Q: The starting design is a nanobody against a protein annotated as Recombination, from unclassified Caudoviricetes, possibly just one domain of it.

Target: MKADDPRRYPTYDDATLKRVIDELNGRIVQLQKAKQRAKLPQMQSELHAMRMEYKRREGAAKRAKYNGQHTTNPNEAG

Starting design: QVQLQESGGGLVQPGGSLRLSCSASGSTSSIISMGWYRQALGKQRELVANILLFSAEKYIDSVKGRFTISRDNAKNMVYLQMNSLKPEDTAVYFCNARVYDSSSPSGEEHYWGQGTQVTVSS

Co-folded model of the target and the binder:
């Protein structure tokens, strides 16, 4: 088994993950303006992966809020 | 808990080149970015270049086209290749790591190396 990938962004809290996403996007824009295209595919892939993780967290939070507000557990009356 | 060790500084003539290296050890899996700052005598420490994650480089204008930052993910190393050096590049160069830290109010901490002197003089 290979050593773990040193990139650990899945462990970031929501605020940090969003901040790093925004920073990465800004640097992609700067490199596009400078026509420095060699690293763009890797950077765009990293950005996509981080955005998908952030969307996953938003969906989980919405489901948790809904479940906390709506319960059909019959035992709760006892 | 990240420890940083710089190497590669020295004395060089104008137009020369140097390659700085920085080795990171400790809890390196939480590193968000690595980079280089410099501090000339009597001046504030300033960013020179950093690399976000593994590929997203950033440089100050005065070094663009002359300096190149790179990172070796497998070795937890970051490098600064400095070409076409000028006397105004003379400074102590510090390696920096910005590290995720859930206990910090900002969500991150900065770690610094001891610095390596770069002197560009005829």
């Amino acid at each position: 088994m290979k050593a773990d990938d040193p990139r650990r962004y899945p462990t970031y809290d929501d605020a940090t993950l969003k901040r790093v996403i925004d920073e990465l996007n800004g640097r992609i824009v700067q490199l596009q303006k400078a026509k420095q295209r060699a690293k763009l595919p890797q950077m765009q892939s990293e950005l996509h992966a981080m955005r998908m993780e952030y969307k996953r967290r938003e969906g989980a939070a919405k489901r948790a809020k809904y479940n906390g507000q709506h319960t059909t557990n019959p035992n709760e009356a006892g | 808990q990240v420890q940083l060790q710089e190497s590669g500084g020295g004395l060089v003539q104008p137009g020369g080149s140097l390659r700085l290296s920085c080795s990171a050890s400790g809890s390196t899996s939480s590193i968000i970015s690595m980079g280089w700052y410099r501090q000339a005598l009597g001046k504030q420490r300033e960013l020179v270049a950093n690399i976000l994650l593994f590929s997203a480089e950033k440089y100050i204008d005065s070094v663009k086209g002359r300096f190149t930052i790179s990172r070796d993910n497998a070795k937890n190393m970051v490098y600064l290749q400095m070409n076409s050096l000028k006397p105004e590049d003379t400074a102590v160069y510090f390696c920096n790591a910005r590290v995720y830290d859930s206990s910090s109010p900002s969500g991150e901490e900065h770690y610094w190396g001891q610095g390596t002197q770069v002197t560009v003089s005829s």

How does it sit?

A: Binder Leu52 lies against target Glu23, Leu24 and Arg27, while binder Asn50 and the Ala56 backbone hydrogen-bond to that arginine. Binder Glu57, Arg98 and Glu108 form salt bridges with target Lys39, Glu23 and Arg19, respectively. Numbering runs sequentially along each chain, not by an antibody scheme. Every structure and binding effect here is computed, not measured.

Q: Does a candidate with binder changes Lys58Asp and Ser106Lys gain or lose affinity?

A: Neither; predicted affinity is about the same, so the starting design stays. Position 58 rests against target Arg27 with either charge, and position 106 only grazes target Arg19 before and after.

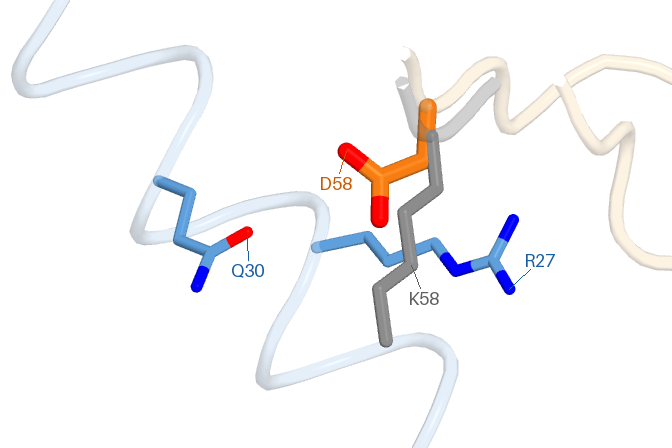
Lys58Asp near target Arg27 and Gln30, with the old side chain gray, the new one orange and target residues blue. Here and below, any dashes link polar atoms that lie close in one sampled model; the discussion ignores those that don't recur across predictions.

Q: Any binding benefit from Leu53Ile with Phe54Asn?

A: None; the pair is a large predicted liability. In the binder's CDR2 loop, Leu53 originally meets target Met50, and Phe54 meets target Pro6 and Arg7. The candidate has no reliable pose, so lost nonpolar packing is only a possible cause.

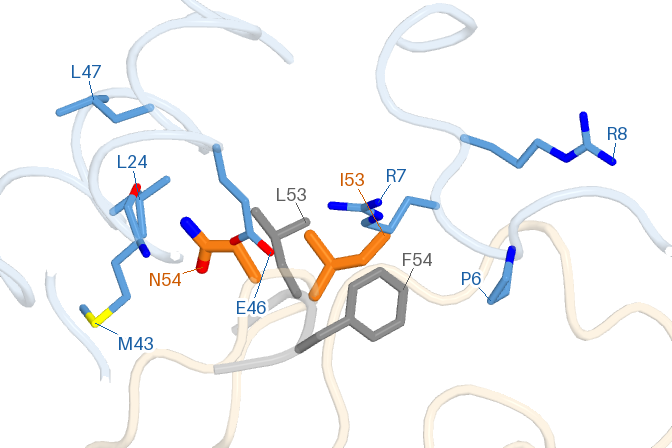
Leu53Ile and Phe54Asn, laid onto the earlier pose, near target Pro6, Arg7 and Glu46.

Q: Is Asn50Gly with Tyr100Phe worse at binding than the best design so far?

A: Yes, it is predicted to be far worse, and it cannot be placed confidently. Both changes remove hydrogen-bonding groups, which may explain the drop: Asn50 bonds to target Arg27, and Tyr100 to the backbone of target Asp13.

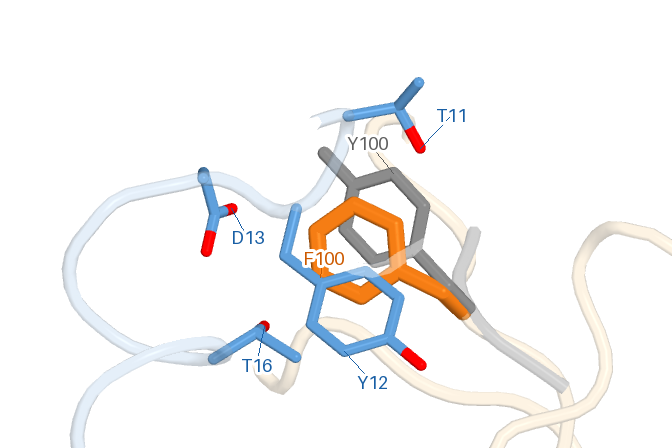
Tyr100Phe, overlaid on the earlier pose, near target Tyr12, Asp13 and Thr16.

Q: Should Ser29Gly with Arg98Phe count as a gain in binding?

A: No, it loses predicted binding. Ser29 originally touches target Arg8, and Arg98 pairs with target Glu23. The new pose is uncertain, but an uncharged ring cannot replace that salt bridge.

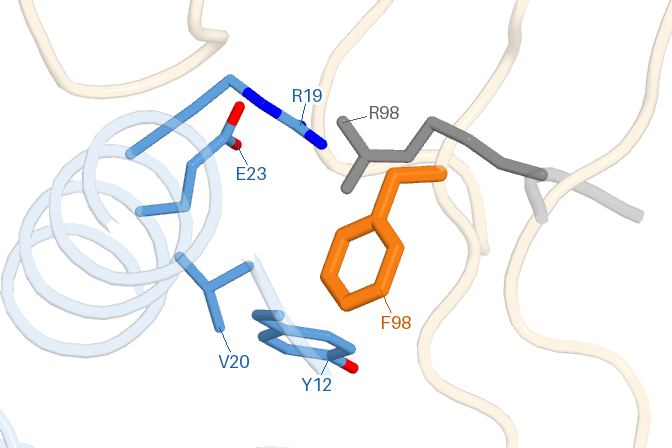
Arg98Phe near target Arg19, Val20 and Glu23.

Q: Up, down or flat: binding after Leu52Asp and Leu53Met?

A: Down, by prediction, with no dependable pose. Methionine alters the side chain that meets target Met50. Aspartate replaces a nonpolar contact with a negative charge beside target Glu23, plausibly a poor match.

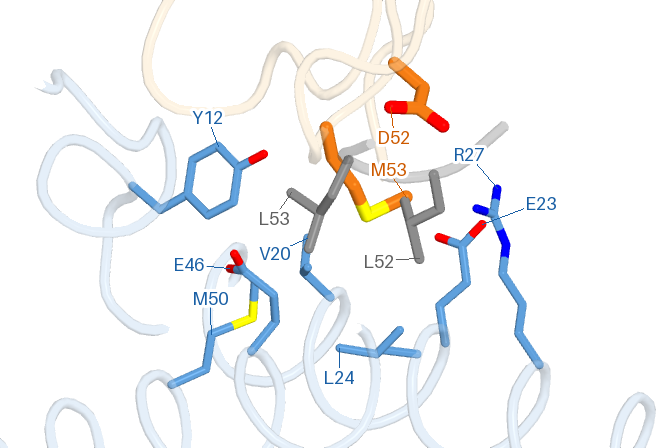
Leu52Asp and Leu53Met near target Glu23, Leu24, Arg27 and Met50.

Q: Do Asn50Gln and Tyr100Leu damage the interface?

A: Yes, predicted binding suffers greatly, and the pose is unresolved. Glutamine may be too long to keep the bond to target Arg27, while leucine lacks the ring and hydroxyl that tyrosine offers target Tyr12, Asp13 and Thr16.

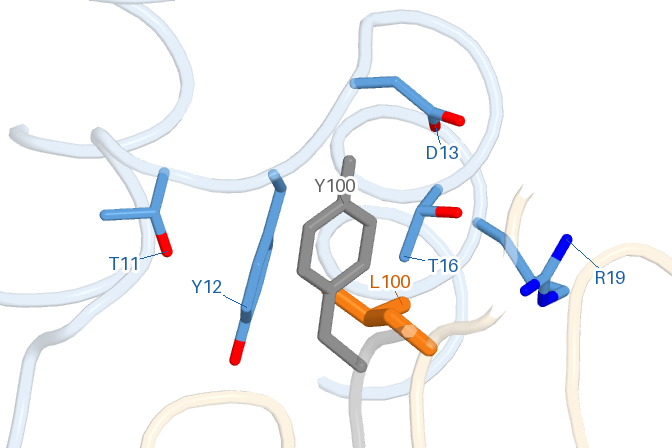
Tyr100Leu near target Tyr12, Asp13 and Thr16.

Q: Does Arg98His with Ser106Gln gain or lose affinity?

A: It loses much of its predicted affinity. No trustworthy pose emerges, but histidine, shorter and mostly neutral, probably pairs poorly with target Glu23. Ser106 has only a glancing contact with target Arg19 to lose, though its share cannot be separated.

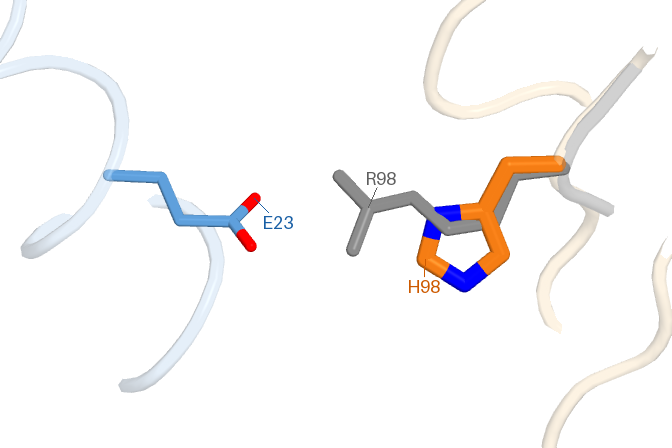
Arg98His, laid onto the earlier pose, beside target Glu23.

Q: Any benefit from Tyr100Leu with Gly107Leu?

A: None; the pair is a predicted liability, and its placement is unclear. Tyrosine's hydrogen bond to target Asp13 is presumably lost again, and position 107 gains bulk where glycine only brushes target Thr16.

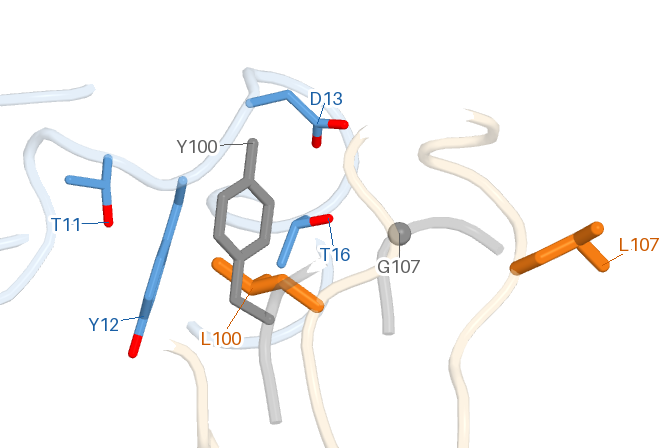
Tyr100Leu and Gly107Leu near target Tyr12, Asp13 and Thr16.

Q: Is Phe54Val with Ser55Thr worse than the best design so far?

A: No, it is predicted to bind better, and both changes carry forward. Position 54 leaves target Pro6 and Arg7 and just skims Asp4 and Glu46, while position 55 still rests on target Gln42. Binder Lys58 now lies near the like charge of target Arg27. These contacts don't explain the gain.

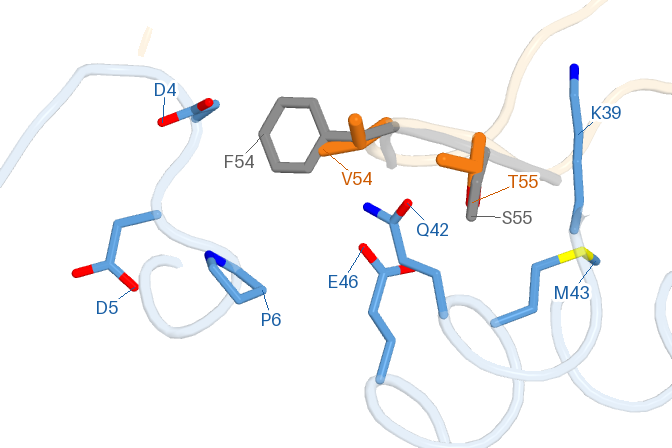
Phe54Val and Ser55Thr near target Asp4, Pro6, Gln42 and Glu46.

Q: Should Leu53Gly with Glu108Asp count as a gain in binding?

A: Yes, a large predicted gain, making this the best design so far. Glycine gives up leucine's contact, by now with target Val20, while the shorter Asp108 keeps the salt bridge to target Arg19.

The pose shifts. In CDR1, binder Ser29 settles against target Tyr12, and its backbone and binder Ser30 both hydrogen-bond to target Asp13. Binder Ala56 and Glu57 lose some packing. Removing bulk may let the nanobody seat better, though neither change is tested alone.

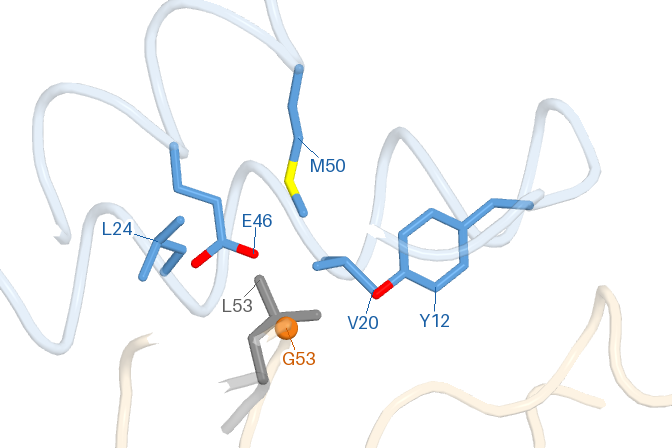
Leu53Gly near target Tyr12, Val20, Glu46 and Met50.

Q: Up, down or flat after Leu52Phe and Gly53Ala?

A: Predicted binding goes down. Phe52 meets the same target residues as leucine, and Ala53 makes little contact. New packing appears elsewhere, but binder Asn50 and Ala56 lose their hydrogen bonds to target Arg27, perhaps displaced by the added bulk.

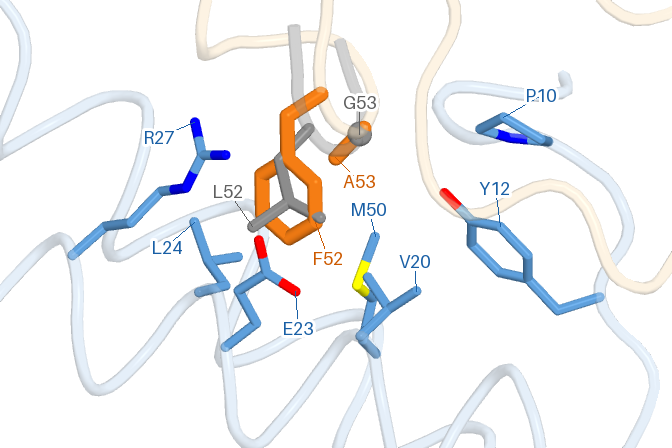
Leu52Phe and Gly53Ala near target Tyr12, Leu24 and Arg27.

Q: Do Thr55Pro and Lys58Leu damage the interface?

A: Yes, binding is expected to suffer badly. In the best design so far, Thr55 hydrogen-bonds to target Glu46 through both backbone and side chain. Proline has neither an amide hydrogen nor a hydroxyl, and those bonds vanish, as does the one from binder Val54. That seems the likelier cause, since Leu58 still contacts target Arg27.

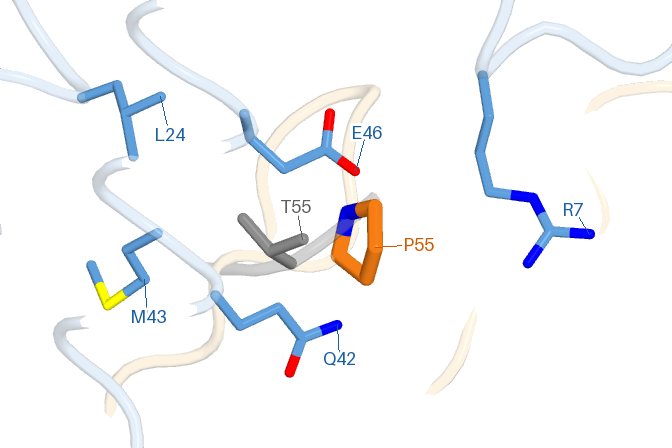
Thr55Pro near target Gln42, Met43 and Glu46.

Q: Does Ile31Leu with Arg98Glu gain or lose affinity?

A: It loses heavily in the prediction, leaving no reliable pose. Ile31 scarcely reaches target Tyr12 and Thr16. Glutamate at 98 might suit nearby target Arg19 and Arg27, but it would turn the salt bridge with target Glu23 into repulsion.

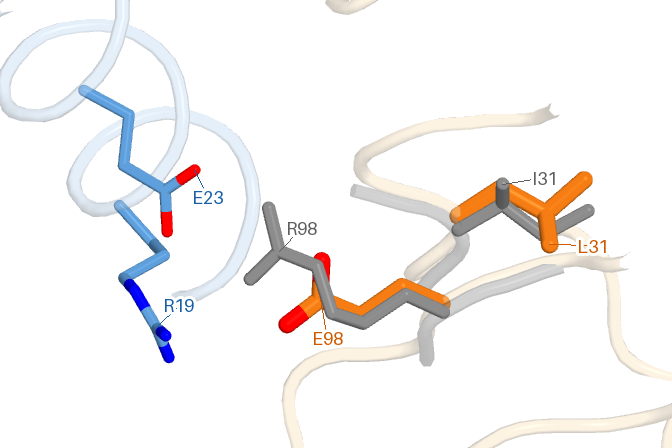
Ile31Leu and Arg98Glu, overlaid on the earlier pose, near target Arg19 and Glu23.

Q: Any benefit from Thr55Ile with Asp108Ala?

A: None; modelled binding weakens. Ile55 keeps threonine's packing but not its hydrogen bonds to target Glu46, and Ala108 drops the salt bridge to target Arg19. The bond from binder Asn50 to target Arg27 also goes. A new backbone bond from binder Ser106 to target Arg19 apparently cannot compensate.

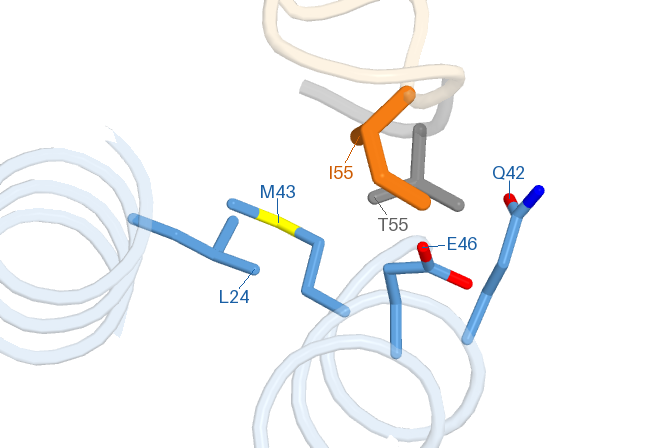
Thr55Ile near target Gln42, Met43 and Glu46.

Q: Is Ile32Val with Ala56Thr worse than the best design so far?

A: Yes, predicted binding is far worse. Val32 keeps isoleucine's contacts with target Arg19 and Val20. Thr56 leans on target Leu24 and Met43, but both it and binder Asn50 stop hydrogen-bonding to target Arg27, seemingly a poor trade.

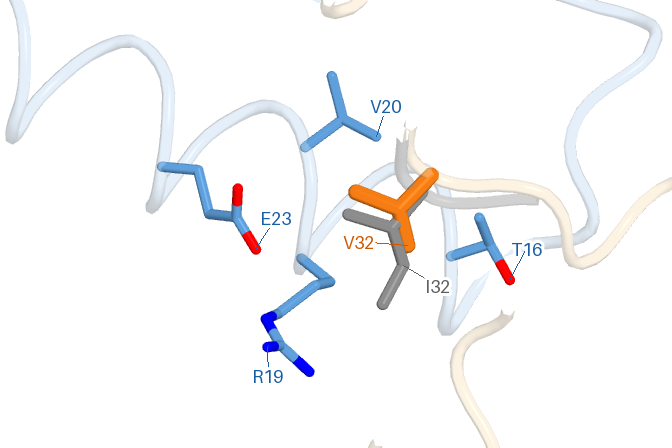
Ile32Val near target Arg19 and Val20.

Q: Should Ile32Pro with Gly53Pro count as a gain in binding?

A: No, computed binding falls sharply, and the pose is uncertain. Ile32 lies against target Arg19 and Val20, while Gly53 hardly touches the target. Prolines restrict the backbone and may distort both loops.

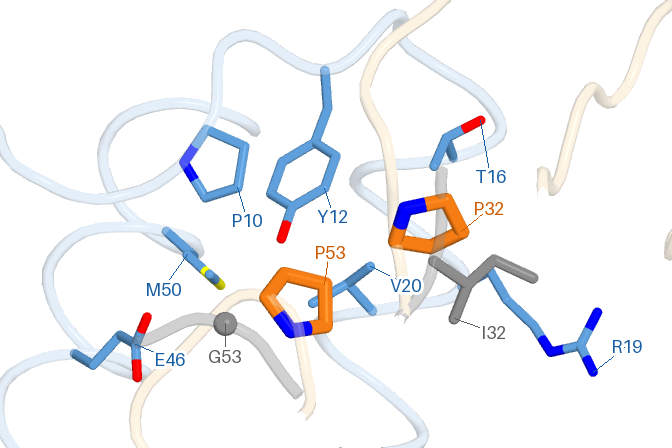
Ile32Pro and Gly53Pro, laid onto the earlier pose, near target Tyr12, Arg19, Val20 and Met50.

Q: Up, down or flat after Leu52Phe and Val54Met?

A: Far down, by prediction. Met54 keeps the backbone bond to target Glu46 and reaches target Arg8, and Phe52 retains leucine's neighbours. Yet binder Asn50 and Ala56 again lose their bonds to target Arg27, and binder Thr55 leaves target Met43.

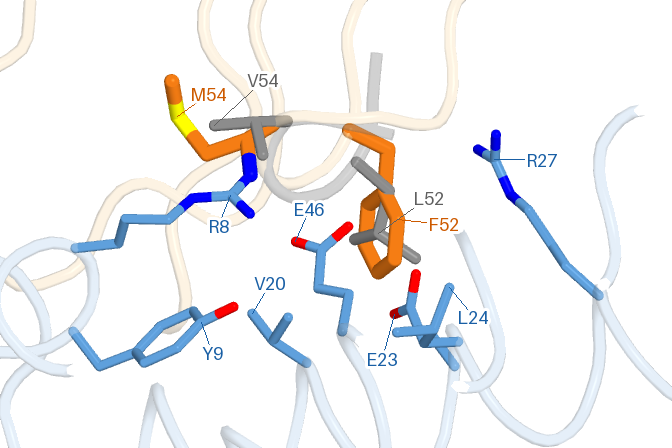
Leu52Phe and Val54Met near target Arg8, Arg27 and Glu46.

Q: Do Leu52Phe and Tyr100Arg damage the interface?

A: Yes, predicted binding suffers greatly. Tyr100 by now packs only on target Ala15; arginine keeps that and adds a salt bridge to target Asp13 and a hydrogen bond to target Thr16. But the same bonds to target Arg27 disappear as in every Phe52 candidate, which casts suspicion on the larger ring.

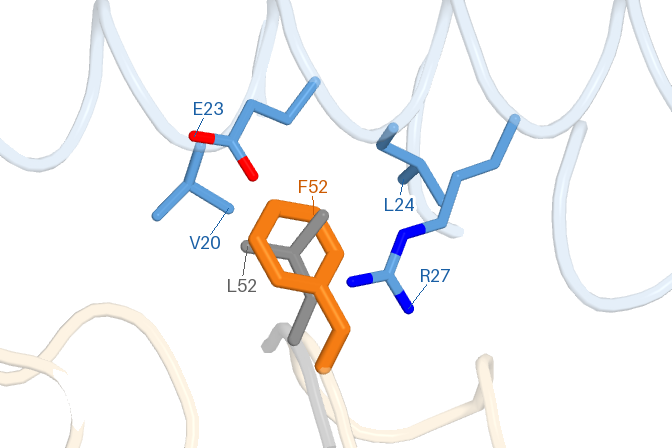
Leu52Phe near target Val20, Glu23, Leu24 and Arg27.

Q: Does Ser30Arg with Val54Arg gain or lose affinity?

A: It loses a great deal of predicted affinity and cannot be placed reliably. Ser30 bonds to target Asp13, and the Val54 backbone to target Glu46. Arginines complement those charges but may be too large to fit.

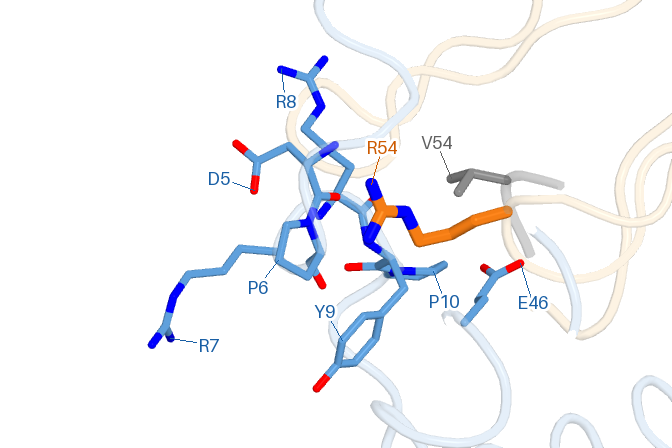
Val54Arg, overlaid on the earlier pose, near target Arg7, Arg8 and Glu46.

Q: Which design is best overall?

A: The one carrying Leu53Gly, Phe54Val, Ser55Thr and Glu108Asp, predicted to bind far better than the start.

Its sequence: QVQLQESGGGLVQPGGSLRLSCSASGSTSSIISMGWYRQALGKQRELVANILGVTAEKYIDSVKGRFTISRDNAKNMVYLQMNSLKPEDTAVYFCNARVYDSSSPSGDEHYWGQGTQVTVSS

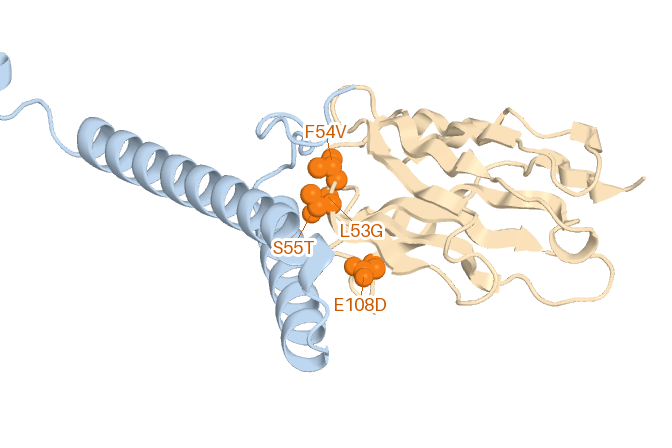
The final complex, with the target pale blue, the binder pale orange and side chains that differ from the start as orange spheres.

Q: What does this target want from a binder?

A: The predictions favor a compact, hydrogen-bonding CDR2. Binder Leu52 covers target Val20, Glu23, Leu24 and Arg27, while Asn50 and the backbone of a small Ala56 hold that arginine. Glycine suits binder position 53, and Val54 and Thr55 offer backbone and hydroxyl bonds to target Glu46.

Around this core, they favor small polar residues at binder positions 29 and 30 facing target Asp13, nonpolar Ile32 against target Val20, and tyrosine kept at binder position 100. Binder Glu57, Arg98 and Asp108 supply charge partners for target Lys39, Glu23 and Arg19.

Because the changes come in pairs, individual blame is an inference. Still, the predictions disfavor binders with phenylalanine or aspartate at 52, prolines in the contacting loops, arginines at 30 and 54, or a replacement for Arg98, and those that gain packing at the cost of hydrogen bonds to target Arg27 or Glu46.